Biochemist: The target is an acyl carrier protein from Eubacteriales: MSIKNEILTLIKSKTKLSSSVTETTHLYKDLHFDSLSYVSLLMAVENHFNVTIGLPEMGRCLVVGQMIELVEEKIRRE

The starting antibody Fv, numbered sequentially along each chain, is: VH: QVQLQQSDAELVKPGASVKISCKASGYVSTRLPVHWAKQKPEQGLEWIGYIRPNNDETKYNEKFKGKATLTADKSSSTAYMQLNSLTSEDSAVYFCKRNSLGHWGQGTTLTVSS VL: DIQMTQSPASLSVSVGETVTITCRASENINGYLAWYQQKQGKSPQLLVYAGDLLADGVPSRFSGSGSGTQYSLKINSLQSEDFGSYYCQHFKNNPWTFGGGTRLEIK

Predicted complex (target, then binder):
């Protein structure tokens, strides 16, 4: 619940697009992220939740719902 | 379905200290911070600070440094806020909250009698 | 510190009216803004986050808008259960400052 809302806030802070960000939104295709803004977002997520997103995982967070699932998984694994 | 249960209301004398608790029912990650806020009657809310239980990372609003001390006990899923050197200005309702946008506790009323 | 200027401080309105409450931040908060409703004697409840995203379970008559330094909460077709206090809060950086609040009273 709160994790999703906070991830959506972080994503919106990195884009100027409208409020229609959903779990099916693609960061590059729909929100026009580039590699710099994507890495910036991942660093913000890592810092906010005190989690680590490794290189193998970076390619699997391109859809908002995938990012939410990954962060929720890492939070639960502690 | 995680609920935050705060300790009971306190009535204390000036100069005393008090320790308010905030216990989570159910599972909560120790990686998520617990925030604290103060609300005086007919006045706004003030953010006090947070603690992240897994590593004891704390951040304080400068206004509350020296007044408030935040601690956490991971094994009991309980966060604590100690308030020192109490004056009538400390009479307020104090809330805990999980995360930036998370659930709030029910509040703890502190009355410091003059 | 980022100051949040919330207006109006109080409002007395009739059921069915539309209300707008505003918050101005002293610097860009980049959408790190939430709106809370607080009923008398209760904890605050999240209404809107990220400036304009509606929290789960919140009636659609509530909406948020704004960006940068200017944010608004709108309540369409006010209901009697909407009375109480409303607060904005930024959570961009320390300290996470609240607006001064708006007391909404039903005529």
């Amino acid at each position: 619940m709160s994790i999703k809302n906070e991830i959506l806030t972080l994503i919106k802070s990195k884009t100027k697009l409208s409020s229609s960000v959903t779990e099916t939104t693609h960061l590059y295709k729909d929100l026009h992220f580039d590699s710099l803004s994507y890495v910036s977002l991942l660093m913000a997520v890592e810092n906010h939740f005190n989690v680590t997103i490794g290189l193998p995982e970076m390619g699997r967070c391109l859809v908002v719902g995938q990012m939410i699932e990954l962060v929720e998984e890492k939070i639960r694994r502690e | 379905q995680v609920q935050l249960q705060q300790s009971d209301a306190e009535l204390v004398k000036p100069g005393a200290s008090v320790k308010i608790s905030c216990k989570a029912s159910g599972y909560v990650s120790t990686r998520l911070p617990v925030h604290w806020a103060k609300q005086k009657p007919e006045q706004g809310l003030e953010w006090i600070g947070y603690i992240r239980p897994n590593n004891d990372e704390t951040k304080y609003n400068e206004k509350f440094k020296g007044k408030a001390t935040l601690t956490a006990d991971k094994s009991s899923s309980t966060a604590y806020m100690q308030l020192n050197s109490l004056t009538s200005e400390d009479s307020a309702v104090y809330f805990c909250k999980r995360n930036s946008l998370g659930h709030w506790g029910q509040g703890t009323t502190l009355t410091v009698s003059s | 510190d980022i100051q949040m200027t919330q207006s109006p401080a109080s409002l007395s309105v009739s059921v069915g009216e539309t209300v707008t409450i505003t918050c101005r931040a002293s610097e860009n908060i980049n959408g790190y803004l939430a709106w809370y409703q607080q009923k008398q004697g209760k904890s605050p409840q999240l209404l809107v986050y990220a400036g304009d995203l509606l929290a789960d379970g919140v009636p659609s008559r509530f909406s948020g808008s704004g960006s940068g330094t200017q944010y608004s909460l709108k309540i369409n077709s006010l209901q009697s259960e909407d009375f109480g206090s409303y607060y904005c809060q930024h959570f961009k950086n320390n300290p996470w400052t609240f607006g001064g609040g708006t007391r909404l009273e039903i005529k």

Structural biologist: Every structure and outcome here comes from a computed prediction of the interface, with no experimental confirmation.

Biochemist: Is VH Ser29→Phe predicted to strengthen binding?

Structural biologist: No, predicted binding gets far weaker. In CDR-H1, the serine hydrogen-bonds to the target's Glu78 and Ile75 backbone. Phenylalanine has no hydroxyl for such bonds, which may matter, but the variant cannot be placed reliably, so the cause is uncertain.

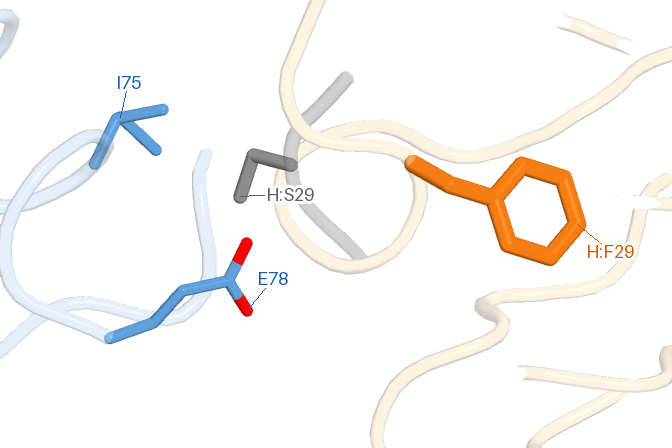
VH Ser29→Phe is laid onto the earlier pose near target Ile75 and Glu78, with the old side chain gray, the new one orange and target residues blue. The close-ups each come from a single predicted structure, whose polar contacts are dashed; a bond that most other predictions lack is treated as absent in the text.

Biochemist: Is VL Pro95→Ile modelled as a poorer binder than the parent sequence?

Structural biologist: No, as a better one, and it becomes the parent sequence. Neither side chain at this CDR-L3 position keeps contact with the target, but neighbouring VL Asn94 gains a hydrogen bond to the target's His48 backbone. Removing the rigid proline may let the loop adjust. Some contacts disappear, including the bond from VH Asn99 to target Glu6.

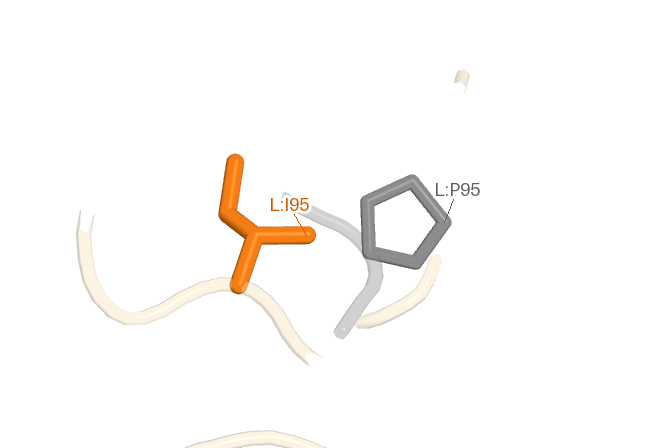
VL Pro95→Ile is shown with the old binder laid onto the new pose and no target residue close enough to draw.

Biochemist: Would you expect VL Ala50→Tyr to outcompete this parent sequence?

Structural biologist: No, it is predicted to lose badly. The CDR-L2 alanine nestles against target Thr9 and Lys12. No dependable pose emerges with tyrosine, plausibly because the ring cannot fit where a methyl group does.

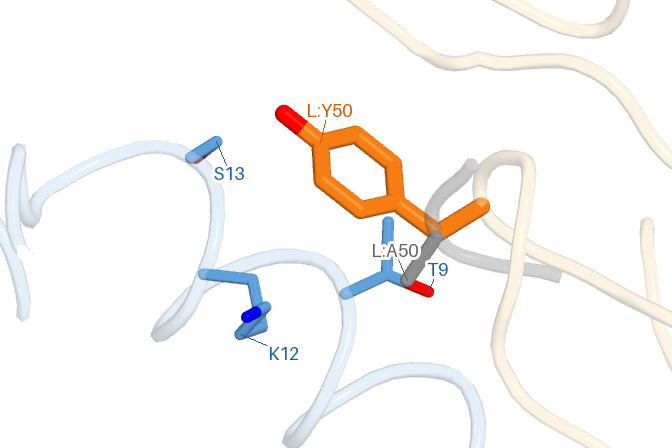
VL Ala50→Tyr is shown beside target Thr9, Lys12 and Ser13.

Biochemist: Does VH Asn54→Ser + VL Tyr49→Gln strengthen modelled binding?

Structural biologist: No, modelled binding is much weaker, with no clear pose. VH Asn54 only grazes target Asn50, whereas the framework residue VL Tyr49 hydrogen-bonds to target Asn5 and lies against it and Leu8. Losing that aromatic surface seems the likelier cause, though this step does not separate the edits.

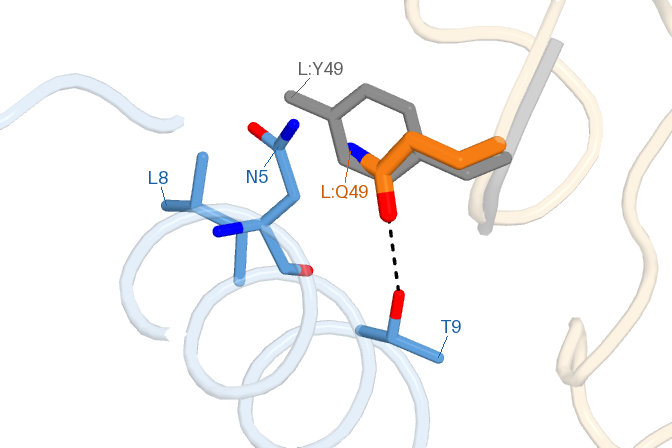
VL Tyr49→Gln is shown with target Asn5, Leu8 and Thr9.

Biochemist: Is VH Leu101→Val + VL Asp52→Tyr a poorer binder in the predictions?

Structural biologist: Yes, it is predicted to be far poorer, and its placement is uncertain. VH Leu101 in CDR-H3 rests against target Asn5 and Glu6, while VL Asp52 in CDR-L2 forms a salt bridge with target Lys12. Valine has less reach and tyrosine lacks the charge, so either could be responsible.

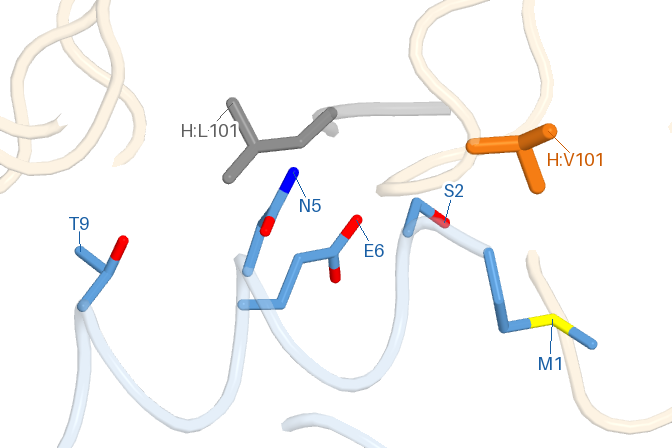
VH Leu101→Val is laid onto the earlier pose near target Asn5, Glu6 and Thr9.

Biochemist: Would VH Arg52→Glu be expected to outcompete the parent sequence?

Structural biologist: No, it loses by a wide predicted margin. The CDR-H2 arginine hydrogen-bonds to the target backbone at Asn47 and His48 and leans on Asn50. Glutamate merely brushes that asparagine, and the bonds from VL Asn94 and VH Thr30 to the target vanish. A target helix ends here, and its exposed carbonyls probably welcome a positive donor and repel an acid.

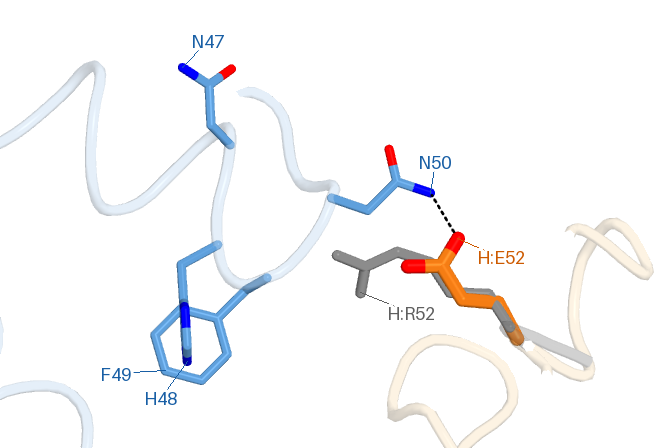
VH Arg52→Glu is shown with target Asn47, His48, Phe49 and Asn50.

Biochemist: Does VH Arg52→Ser strengthen predicted binding?

Structural biologist: No, predicted binding gets weaker. Serine makes no lasting target contact, and VL Asn94 again loses its bond. The penalty is milder than with glutamate, suggesting that losing arginine's reach hurts and adding negative charge hurts further.

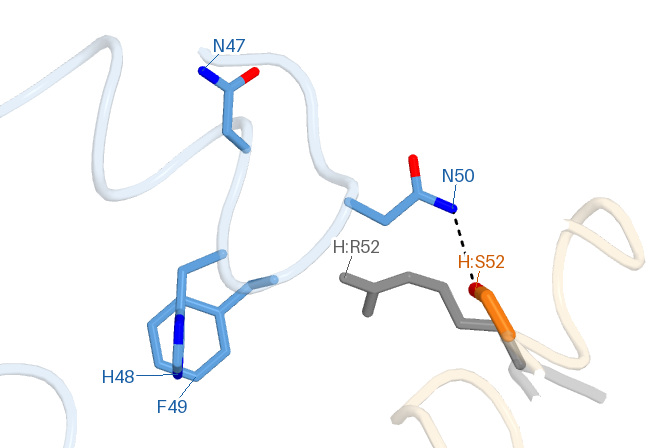
VH Arg52→Ser is shown beside target Asn47 through Asn50.

Biochemist: Is VH Asn54→Ala computed to be a poorer binder?

Structural biologist: No, it is computed to be about equivalent, and the parent sequence stays. Alanine gives up a glancing contact with target Asn50, and VH Arg31 comes away from target Glu78. This CDR-H2 asparagine apparently contributes little.

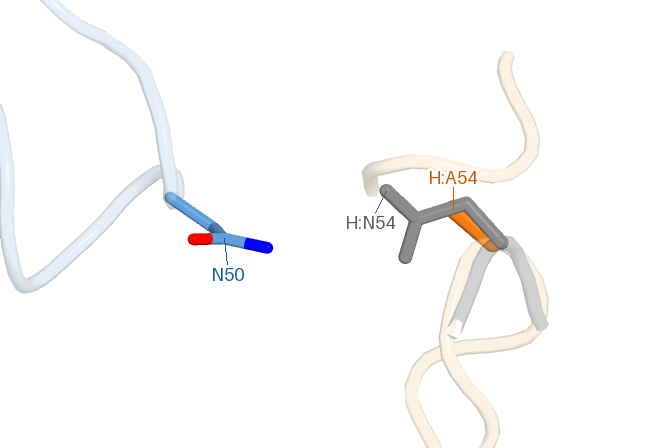
VH Asn54→Ala is shown near target Asn50.

Biochemist: Would VH Arg52→Val + VL Leu53→Ile outcompete the parent sequence in the model?

Structural biologist: No, it is expected to lose. Isoleucine in CDR-L2 preserves leucine's packing against target Leu8 and Lys12, but valine drops the arginine's contacts, and the VL Asn94 bond goes too. Gains elsewhere, such as VH Leu32 meeting target Phe49, do not compensate. The earlier steps make the missing arginine the main suspect.

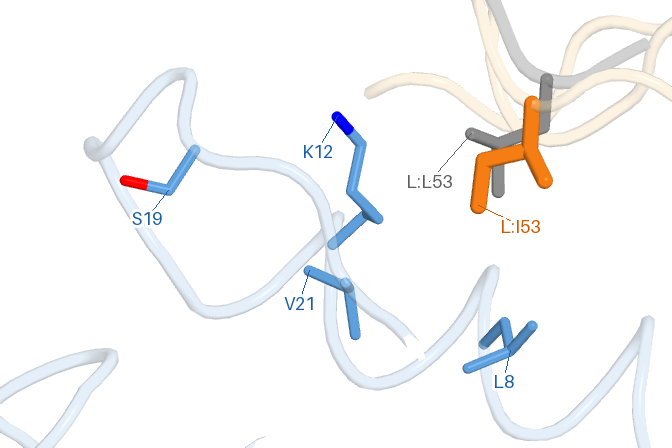
VL Leu53→Ile is shown with target Leu8, Lys12, Ser19 and Val21.

Biochemist: Does VH Ser29→Tyr + VH Asn99→Ser strengthen computed binding?

Structural biologist: Yes, computed binding strengthens, and both edits enter the parent sequence. The tyrosine lies against target Ile75 and Arg76 and hydrogen-bonds to the latter. In CDR-H3, the serine bonds to target Glu6, whereas the asparagine bonds to target Ser2. So a ring can fit at VH position 29. The contrast with phenylalanine could reflect the hydroxyl, the partner edit or the inherited VL Ile95.

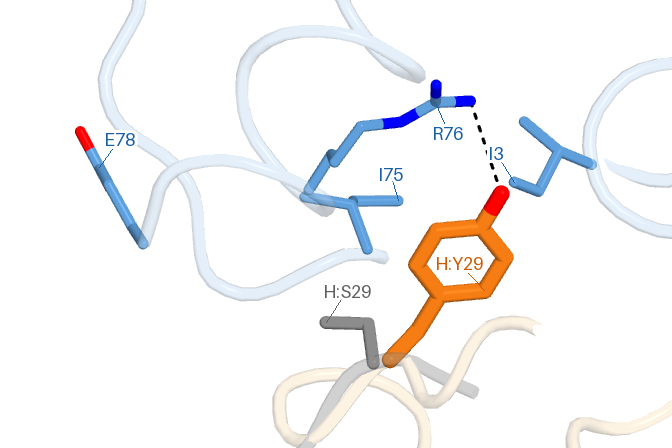
VH Ser29→Tyr is shown with target Ile3, Ile75, Arg76 and Glu78.

Biochemist: Is VH Arg31→Gln + VH Leu101→Glu a poorer predicted binder than that?

Structural biologist: Yes, a much poorer one in the model. The CDR-H1 glutamine retains arginine's contacts with the target's Asn50 backbone and Ile75. The glutamate, however, loses leucine's packing and its backbone bond to target Glu6, and only skims target Met1. Putting an acid beside that acidic target residue is a plausible cause, though the edit is not isolated.

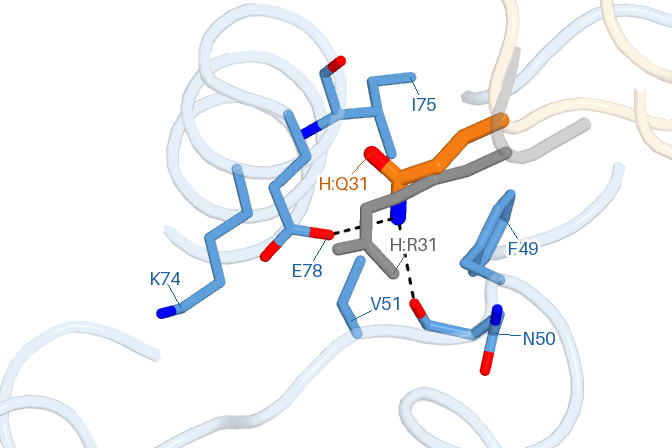
VH Arg31→Gln is shown near target Asn50, Ile75 and Glu78.

Biochemist: Would you expect VH Tyr29→Arg + VH Ser100→Arg to outcompete the parent sequence?

Structural biologist: No, it is predicted to fall far behind. VH Tyr29 sits against target Arg76, where another arginine might be repelled. VH Ser100 bonds through its backbone to target Glu6, and a long side chain might disturb that approach. Without a trustworthy pose, both ideas remain guesses.

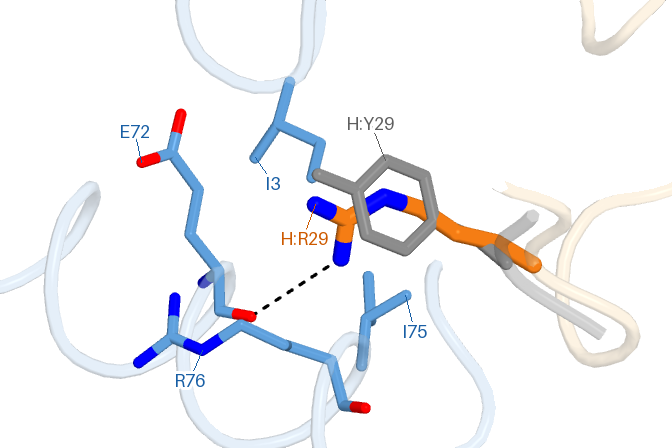
VH Tyr29→Arg is shown with target Ile3, Glu72, Ile75 and Arg76.

Biochemist: Does VH Leu101→Val + VL Tyr32→Phe strengthen modelled binding?

Structural biologist: No, modelled binding weakens sharply. In CDR-L1, phenylalanine keeps the packing against target Thr9, Leu10 and Ser13 but loses the hydrogen bond to that serine. Valine leaves target Asn5 and Glu6 for a backbone bond with target Met1. Suspicion again falls on replacing VH Leu101, although the lost hydroxyl could contribute.

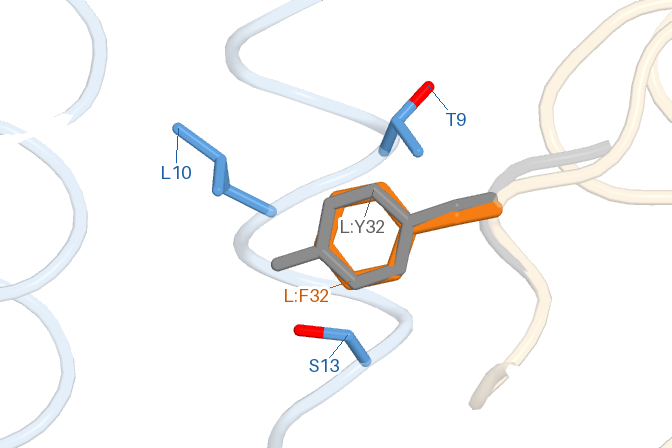
VL Tyr32→Phe is shown with target Thr9, Leu10 and Ser13.

Biochemist: Is VH Arg31→Tyr + VL Gly31→Asn predicted to be a poorer binder?

Structural biologist: Yes, it is modelled as poorer. Tyrosine still touches target Ile75 but lacks arginine's bond to the target's Asn50 backbone. In CDR-L1, where glycine scarcely reaches target Thr9, asparagine adds a bond to the target's Lys12 backbone. The VH loss may outweigh that gain.

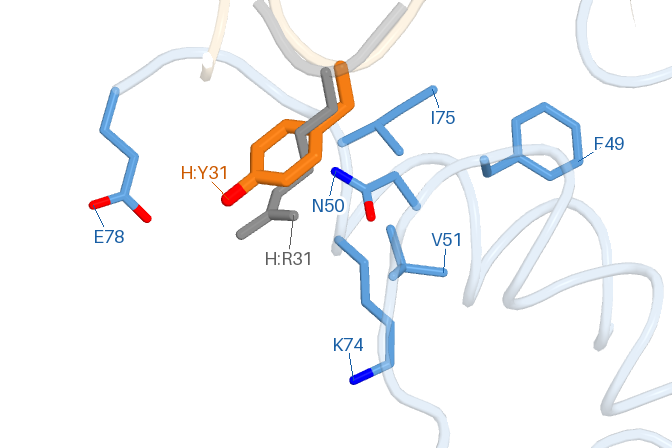
VH Arg31→Tyr is shown near target Asn50, Ile75 and Glu78.

Biochemist: Would VL Tyr49→Thr + VL Asp52→Tyr be expected to outcompete the parent sequence?

Structural biologist: No, it is predicted to lose heavily. The contacts of VL Tyr49 with target Asn5 and Leu8 disappear, as does the salt bridge to target Lys12. The antibody adopts a different pose, with the new tyrosine meeting target Leu36, Ser37 and Ser40. That suggests one or both original residues help fix its position.

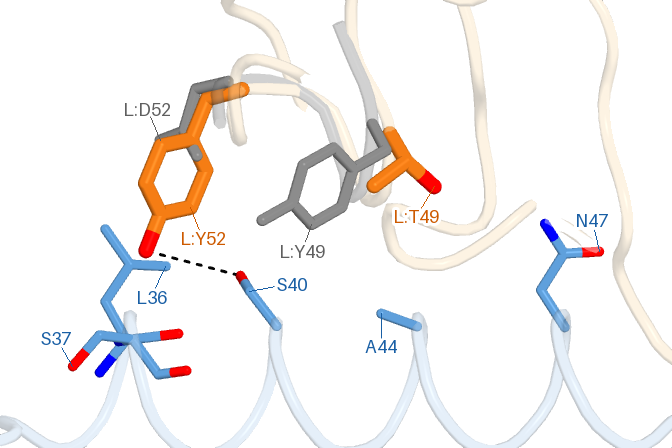
VL Tyr49→Thr + VL Asp52→Tyr is shown near target Leu36, Ser37, Ser40, Ala44 and Asn47, with the old binder laid onto the new pose.

Biochemist: Does VL Gly31→Asn + VL Tyr32→Leu strengthen predicted binding?

Structural biologist: Yes, predicted binding strengthens, and both edits are kept. The asparagine rests against target Lys12 and bonds to its backbone. Leucine still covers target Thr9 and Ser13, giving up the Leu10 contact and the hydroxyl's bond, while VL Phe91 now reaches target His48. The smaller side chain may let the loops settle closer, but neither edit can take the credit alone.

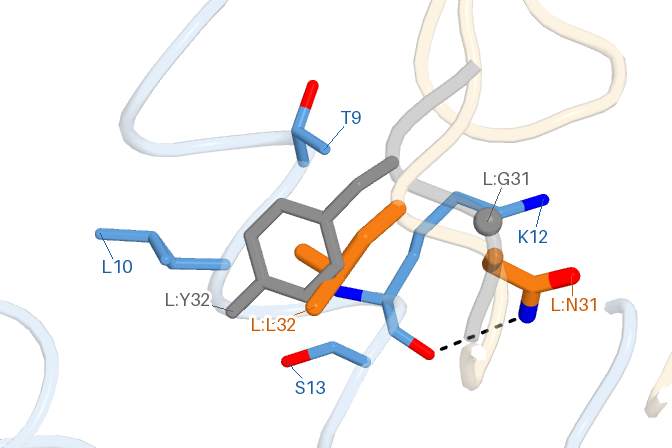
VL Gly31→Asn + VL Tyr32→Leu is shown with target Thr9, Leu10, Lys12 and Ser13.

Biochemist: Which design comes out best overall?

Structural biologist: The one carrying VH Ser29→Tyr + VH Asn99→Ser + VL Gly31→Asn + VL Tyr32→Leu + VL Pro95→Ile. It is predicted to bind far better than the start, with a confidently modelled interface. Its sequence is: VH: QVQLQQSDAELVKPGASVKISCKASGYVYTRLPVHWAKQKPEQGLEWIGYIRPNNDETKYNEKFKGKATLTADKSSSTAYMQLNSLTSEDSAVYFCKRSSLGHWGQGTTLTVSS VL: DIQMTQSPASLSVSVGETVTITCRASENINNLLAWYQQKQGKSPQLLVYAGDLLADGVPSRFSGSGSGTQYSLKINSLQSEDFGSYYCQHFKNNIWTFGGGTRLEIK

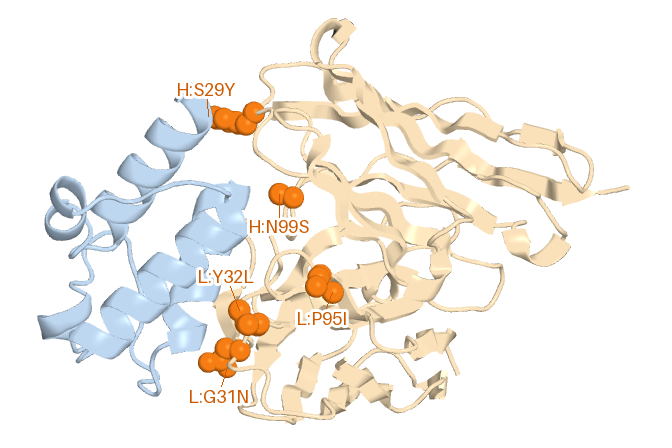
The whole final complex shows the target in pale blue, the binder in pale orange and side chains that differ from the start as orange spheres.

Biochemist: So what does this target want from a binder?

Structural biologist: Along the target's first helix, the predictions favor close packing supported by polar contacts. VH Leu101 covers target Asn5 and Glu6, while VH Ser99 and the CDR-H3 backbone hydrogen-bond to that glutamate. Aromatic VL Tyr49 and small VL Ala50 continue along the helix, and target Lys12 meets acidic VL Asp52 and aliphatic VL Leu53. Polar VL Asn31 and aliphatic VL Leu32 are favored as a pair.

Around target His48 and Asn50, they favor hydrogen-bond donors that reach the backbone: VH Arg52 most clearly, along with VH Arg31 and VL Asn94, the latter apparently helped by VL Ile95. Target Ile75 takes nonpolar packing from VH Leu32 and VH Tyr29, the tyrosine being favored together with VH Ser99.

The predictions argue against a bulky ring at VL position 50, phenylalanine at VH position 29, and short or especially acidic replacements for VH Arg52. They also favor keeping VH Arg31, VH Leu101, VL Tyr49 and VL Asp52, though that evidence comes only from paired edits.